User: How does this nanobody sit on its target, the sensor histidine kinase YehU from Eubacteriales?

Target: MLAAQAKLKDNLLKEQKMKQKLSLDLLQEQVNPHFLYNTLDNICSLAEINENETLIEVVMNLSKFYRETLSKGSFYVTIKDEISITTAYLNIMRIRYFNKFEFTISCPDYLKAYPCLKLLLQPIVENSIYHGIAQIYYTGMINIDITESENGIRFTVRDNGVGISQKRIEEIWEEQNSHFGLKNVDQRIKLYYGDQYGLKIEQNADNGCTITLEIAKEV

Starting binder: AVQLQASGGGFVQPGGSLRLSCAASGFTFSTYNMGWFRQAPGKEREFVSAILSRKGKTYYADSVKGRFTISRDNSKNTVYLQMNSLRAEDTATYYCAARKMGVIEEPESYDYWGQGTQVTVSS

Co-folded model of the target and the binder:
């Protein structure tokens, strides 16, 4: 009896500490200082060569990205907002990578008003760019599909990059200090939506990687 | 000069079929994603279907799934929309559009537009 009560209290304390950690990780990643500094450097470079139209495009997307990621302290946005944040990020990164990749996003209109945790897509598209597409010599592709699944809403991010080994996948899941990477996304989904939801990483049959995440329609 | 010429519209009874064509010129067709949109009188333009340039993945609005089929022929610079089991609510002007990237269901994301072709489903 007392051992069962102590175990329950310990589990509740662990859950509260995990919520605090994930909240702090999210606040730190909303600034995303590496992205900011590199984008400002790109802006400076575009100004030096008088590429004013491209410069304005980068500044407008940077403003949009931060306006939407720094919105009023909520852990939740609409799927429409998450698409807007991701589009702004990808537009900037295409310019930074000299149009090395293309992207598509597909979402049925009726799903766009549903809530989702903020910045679910960000670590996933960063993974596709930095670890999949950055080193290839052919045109990169990132395809993002948002669909209704049997038990919720599914986000599928497919790239045609170099892919990911099974060993590297296992290392990702075994990381104990996952700051704002793929494991962090999986942990946030499980904490806020339930253990039946989460993230799955697969190597494509041809090339690249497919990352699938699922969330509940409501919580 | 970029041109998207849609054709194949007409009058048809409910349950009938039509095939729309959209011939493209003035850009590299094989690198563009192609879409079909429609607009009924007094309504906003809505997404119907899209087909990606690479691997030919297709997308459909829920209202047309299982009835409409999009396809492309890069040798003819043409995208098609086969419309089966037509209903009165399918009555609209149908527009083809082209884009390299972006959100495929959003008309604001498309770079080039055709003039449209009228489809009327009436008994």
């Amino acid at each position: 009896m007392l051992a069962a009560q102590a175990k329950l209290k310990d589990n509740l304390l662990k859950e509260q500490k995990m919520k605090q950690k994930l909240s702090l990780d999210l606040l730190q990643e909303q600034v995303n200082p590496h992205f900011l500094y590199n984008t400002l450097d790109n802006i400076c470079s575009l100004a030096e060569i008088n590429e004013n139209e491209t410069l304005i495009e980068v500044v407008m997307n940077l403003s949009k990205f931060y306006r939407e990621t720094l919105s009023k302290g909520s852990f939740y946005v609409t799927i429409k907002d998450e698409i807007s944040i991701t589009t702004a990020y990808l537009n900037i990164m295409r310019i930074r990578y000299f149009n090395k990749f293309e992207f598509t996003i597909s979402c049925p209109d009726y799903l766009k008003a549903y809530p989702c945790l903020k910045l679910l897509l960000q670590p996933i598209v960063e993974n596709s760019i930095y670890h999949g597409i950055a080193q290839i010599y052919y045109t990169g592709m990132i395809n993002i599909d948002i669909t209704e699944s049997e038990n919720g809403i599914r986000f599928t991010v497919r790239d045609n990059g170099v892919g990911i080994s099974q060993k590297r996948i296992e290392e990702i899941w075994e990381e104990q200090n996952s700051h704002f990477g793929l494991k962090n996304v999986d942990q946030r989904i499980k904490l806020y939506y339930g253990d039946q939801y989460g993230l799955k990483i697969e190597q494509n049959a041809d090339n690249g990687c497919t990352i699938t995440l699922e969330i509940a329609k409501e919580v | 000069a970029v041109q998207l010429q849609a054709s194949g519209g007409g009058f048809v009874q409910p349950g009938g079929s039509l095939r729309l064509s959209c011939a493209a010129s003035g850009f590299t067709f094989s690198t563009y994603n192609m879409g079909w949109f429609r607009q009924a009188p007094g309504k906003e333009r809505e997404f119907v279907s899209a087909i990606l340039s690479r691997k030919g993945k297709t997308y459909y609005a829920d209202s047309v799934k299982g009835r409409f089929t999009i396809s492309r022929d890069n040798s003819k610079n043409t995208v098609y929309l086969q419309m089966n089991s037509l209903r009165a609510e399918d009555t609209a002007t149908y527009y083809c559009a082209a884009r390299k990237m972006g959100v495929i269901e959003e008309p604001e994301s498309y770079d080039y537009w055709g003039q449209g072709t009228q489809v009327t489903v009436s008994s």

Reply: Its CDR3 loop runs along a target strand, with binder Gly102 and Ile104 making backbone hydrogen bonds to it. In CDR2, binder Tyr59 rests against target Ser106 and Asp145. Salt bridges link binder Lys55, Lys57, Lys100 and Glu106 to target Asp206, Asp145, Glu102 and Lys112, respectively. Numbering is sequential along each chain, with no antibody scheme. All structures and binding effects here are computed predictions, not measurements.

User: Binder Met101 lies against target Arg94 and Phe103. After changing methionine 101 to serine, how well does it bind?

Reply: Far better, by prediction, and this variant becomes the parent. Serine keeps both contacts and hydrogen-bonds to target Arg94, Glu102 and the Phe103 backbone, although binder Lys100 trades its salt bridge for simple packing. A small hydroxyl group probably suits this polar spot better than a long hydrophobic chain.

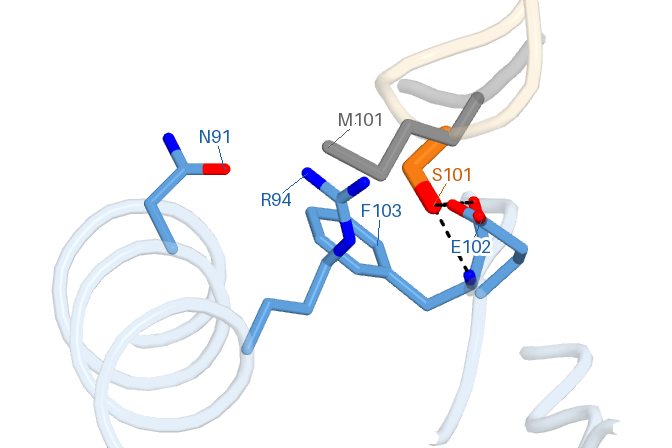
Methionine 101 to serine, with the old side chain gray, the new one orange, and target Asn91, Arg94, Glu102 and Phe103 blue. Here and below, any dashes link polar atoms that lie close in one sampled model; a bond that most other predictions lack is treated as absent in the text.

User: Binder Glu105 hydrogen-bonds to target Ser106 and the Cys107 backbone. Does binding get worse or better with glutamate 105 to tyrosine?

Reply: Much worse, the prediction says. No reliable bound arrangement emerges. The bulky ring probably cannot reproduce the carboxylate's hydrogen bonds.

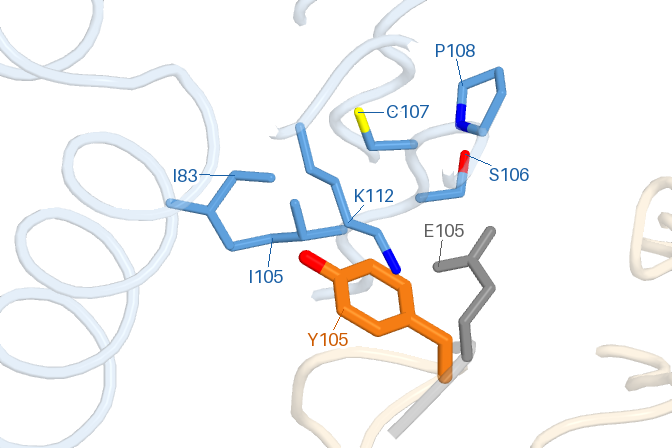
Glutamate 105 to tyrosine, with target Ile83, Ile105, Ser106, Cys107, Pro108 and Lys112.

User: Binder Gly102 pairs with the backbone of target Phe103 and Ile105. True or false: glycine 102 to isoleucine would cost some binding.

Reply: True, and the predicted loss is large. The binder cannot be placed with confidence, perhaps because a branched side chain keeps the backbones apart.

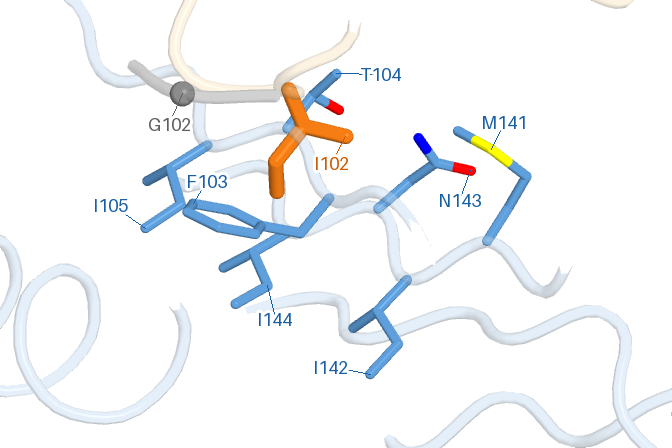
Glycine 102 to isoleucine, laid onto the parent's pose, with target Phe103, Thr104, Ile105 and neighbors.

User: Binder Ser101 hydrogen-bonds to target Arg94, Glu102 and Phe103. True or false: compared with the parent, serine 101 to valine changes binding very little.

Reply: False; modelled binding deteriorates. Valine touches the same residues but loses the hydrogen bonds, suggesting that filling the space is not enough.

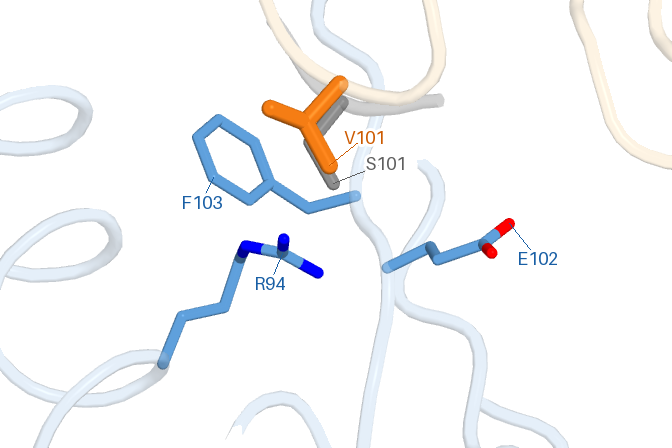
Serine 101 to valine, with target Arg94, Glu102 and Phe103.

User: Back at binder Gly102 and its backbone pairing, how does glycine 102 to alanine look for binding?

Reply: Poor; predicted binding weakens. The pairing survives, but binder Ser101 loses its hydrogen bond to target Arg94. Binder Lys55 also moves away from the like-charged target Arg158, without rescuing the result. Even a methyl group may strain the loop.

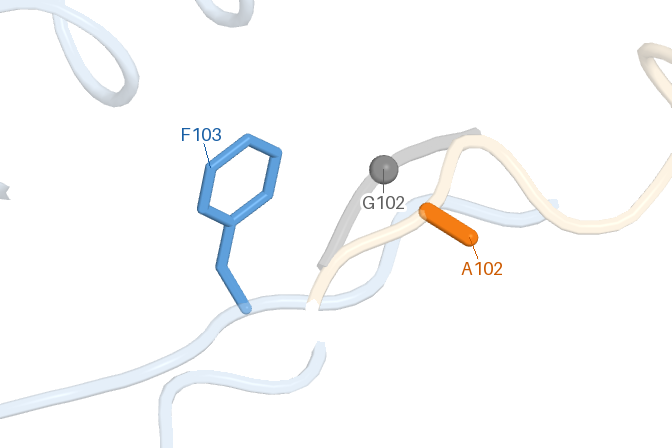
Glycine 102 to alanine, with target Phe103.

User: Binder Tyr59 touches target Ser106 and hydrogen-bonds to Asp145. Can the tyrosine 59 to glutamate variant out-bind the parent?

Reply: No, it is predicted to fall far short, with no dependable docking. The substitution removes the ring and would put a negative charge beside target Asp145, which probably repels it.

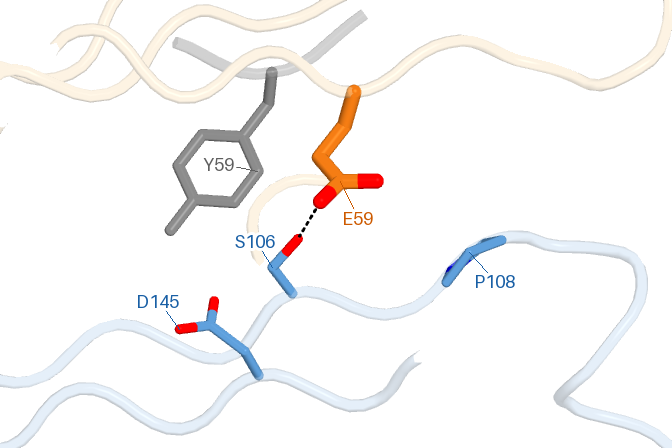
Tyrosine 59 to glutamate, with target Ser106, Pro108 and Asp145.

User: In the parent, binder Arg54 only grazes target Met141, Asn160 and Asn207. After arginine 54 to asparagine, how well does it bind?

Reply: Better than before, by prediction, so this becomes the parent. Asparagine merely brushes target Met141, and binder Glu105 loses its packing against target Cys107, so the contacts do not explain the gain. Removing a flexible, positive side chain near target Arg158 may help.

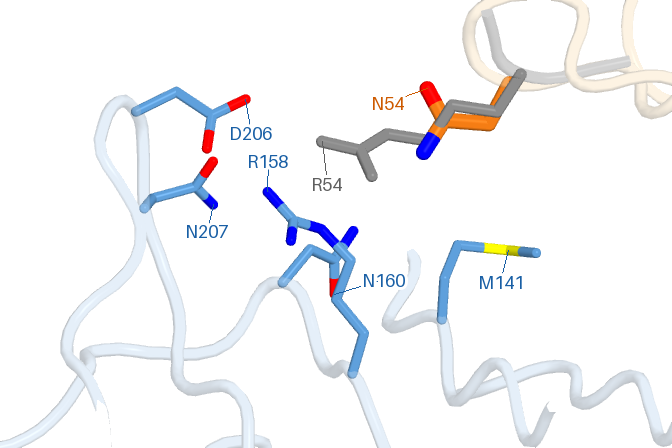
Arginine 54 to asparagine, with target Met141, Arg158, Asn160, Asp206 and Asn207.

User: Binder Gly102 still pairs with target Phe103 and Ile105. Is binding worse or better with glycine 102 to leucine?

Reply: It is expected to be far worse, and no convincing complex forms in the model. Leucine branches farther from the backbone than isoleucine yet also fails, which points to bulk more than a particular shape.

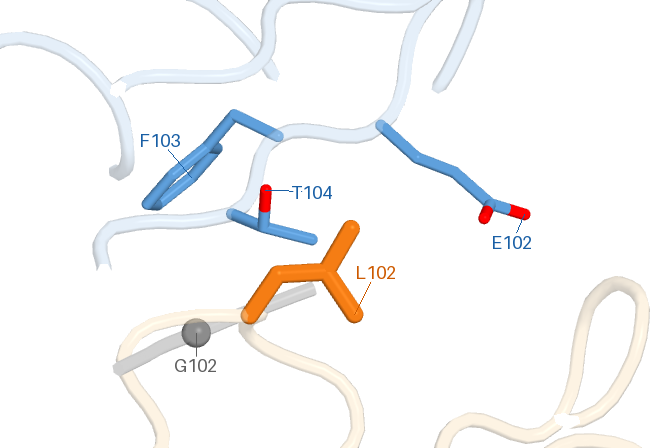
Glycine 102 to leucine, with target Glu102, Phe103 and Thr104.

User: Binder Ile104 sits against target Thr104 and Ser106 and pairs with the Ile105 backbone. True or false: isoleucine 104 to threonine would cost some binding.

Reply: True; computed binding drops sharply, and the binder's placement becomes uncertain. Threonine could offer the same backbone bond, so isoleucine's larger hydrophobic surface is probably what matters.

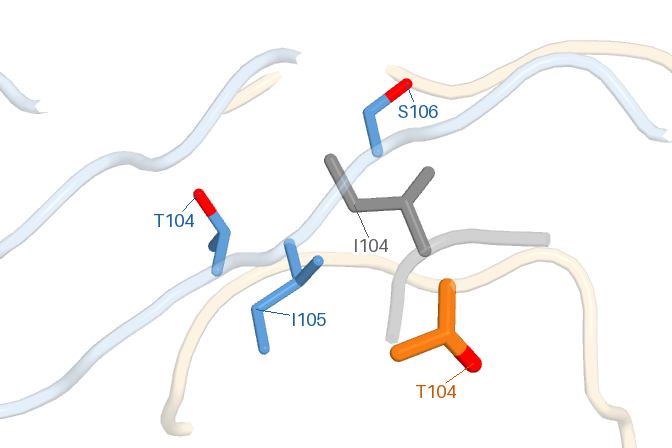
Isoleucine 104 to threonine, laid onto the parent's pose, with target Thr104, Ile105 and Ser106.

User: Binder Ser101 now touches target Arg94 and hydrogen-bonds to Glu102 and the Phe103 backbone. True or false: serine 101 to histidine changes binding very little.

Reply: False; predicted binding declines. Histidine contacts the same target residues and hydrogen-bonds to Arg94 and Glu102, but misses the bond to the Phe103 backbone. Methionine and valine lack it too, so it may be serine's particular advantage.

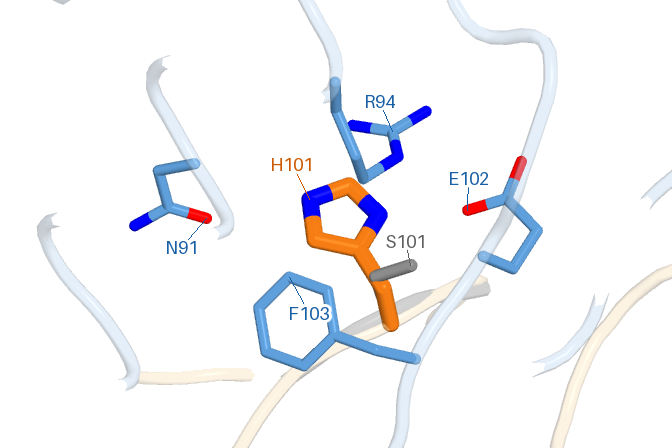
Serine 101 to histidine, with target Asn91, Arg94, Glu102 and Phe103.

User: Binder Arg99 has no lasting contact with the target. How does arginine 99 to methionine look?

Reply: Promising: modelled binding improves, and this variant becomes the parent. Methionine settles against target Thr104, probably adding hydrophobic contact beside the paired strand.

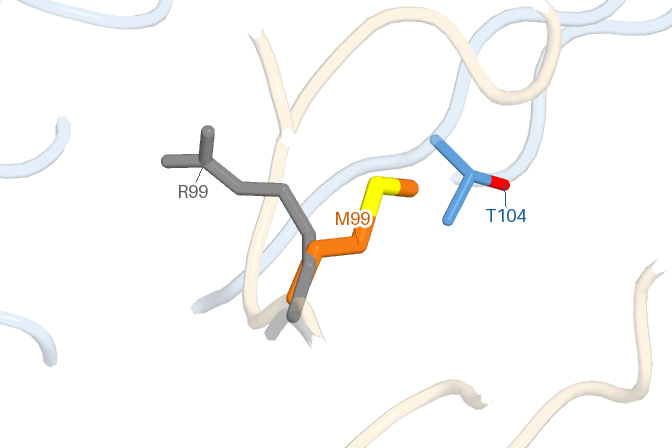
Arginine 99 to methionine, with target Thr104.

User: With Met99 in place, binder Gly102 keeps its backbone pairing. Can the glycine 102 to alanine variant out-bind this parent?

Reply: No, it falls short in the prediction. The bonds to target Phe103 and Ile105 remain, so the contacts offer no explanation. Tight space, or a backbone shape that favors glycine, would fit every substitution tried here.

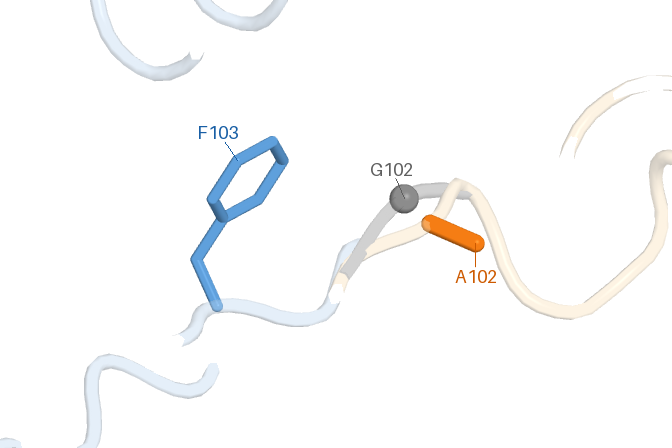
Glycine 102 to alanine, with target Phe103.

User: Binder Asn54 now rests against target Met141. After asparagine 54 to serine, how well does it bind?

Reply: About as well as before, by prediction, so the parent stays. Serine only skims target Met141, suggesting that this contact contributes little.

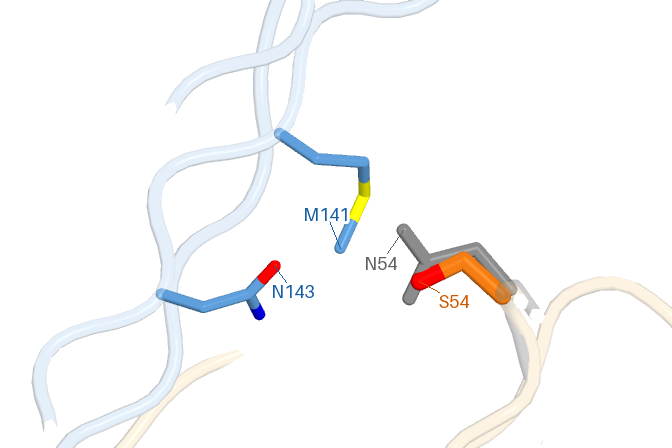
Asparagine 54 to serine, with target Met141 and Asn143.

User: Starting from that same contact with target Met141, does binding get worse or better with asparagine 54 to tyrosine?

Reply: Most likely neither; the prediction is about level, and asparagine stays. Tyrosine reaches target Met141 and Asn160 without benefit. Neutral residues of quite different sizes tie here, consistent with arginine's charge being the drawback.

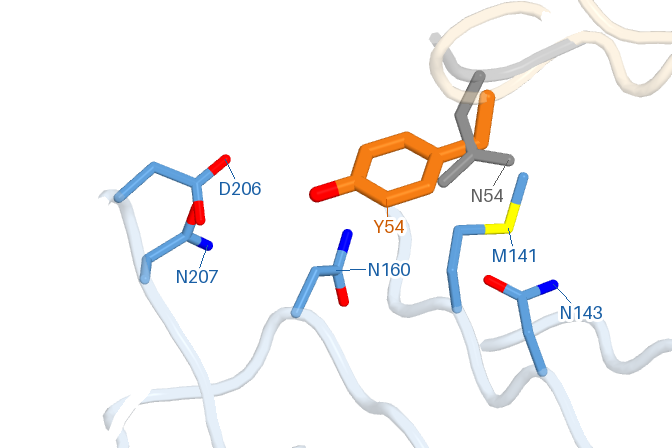
Asparagine 54 to tyrosine, with target Met141, Asn143, Asn160, Asp206 and Asn207.

User: Binder Lys100 leans on target Glu102. True or false: lysine 100 to arginine would cost some binding.

Reply: False; predicted binding is about unchanged, and the parent keeps lysine. Arginine preserves the contact and adds a salt bridge with target Glu102. The cost of shedding water may offset that attraction.

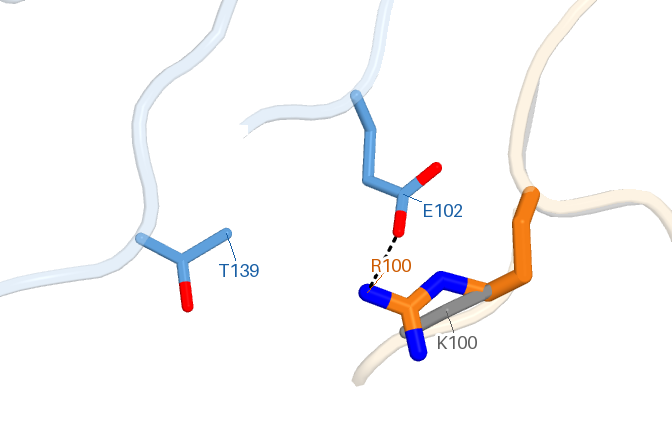
Lysine 100 to arginine, with target Glu102 and Thr139.

User: Which design ranks highest overall?

Reply: The one combining methionine 101 to serine, arginine 54 to asparagine and arginine 99 to methionine. It is predicted to bind far better than the start, with a confidently modelled interface.

Its sequence: AVQLQASGGGFVQPGGSLRLSCAASGFTFSTYNMGWFRQAPGKEREFVSAILSNKGKTYYADSVKGRFTISRDNSKNTVYLQMNSLRAEDTATYYCAAMKSGVIEEPESYDYWGQGTQVTVSS

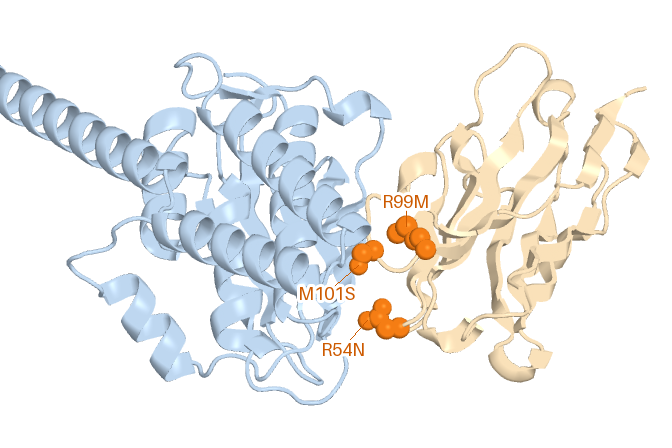
The whole final complex, with the target pale blue, the binder pale orange and side chains that differ from the start as orange spheres.

User: What does this target want from a binder?

Reply: The predictions favor a CDR3 that pairs closely with the backbone of target Phe103 and Ile105. On the binder, that means glycine at 102, a small hydrogen-bonding serine at 101, and hydrophobic side chains at 99 and 104 against target Thr104. They also favor keeping binder Glu105 by target Ser106 and Cys107, and binder Tyr59 by target Asp145, though each is compared with only one alternative.

Binder position 54 accepts small or large neutral residues, and 100 takes lysine or arginine. The predictions disfavor arginine at 54 or 99, glutamate at 59, larger residues at 101, threonine at 104, tyrosine at 105, and even a methyl group's added bulk at 102.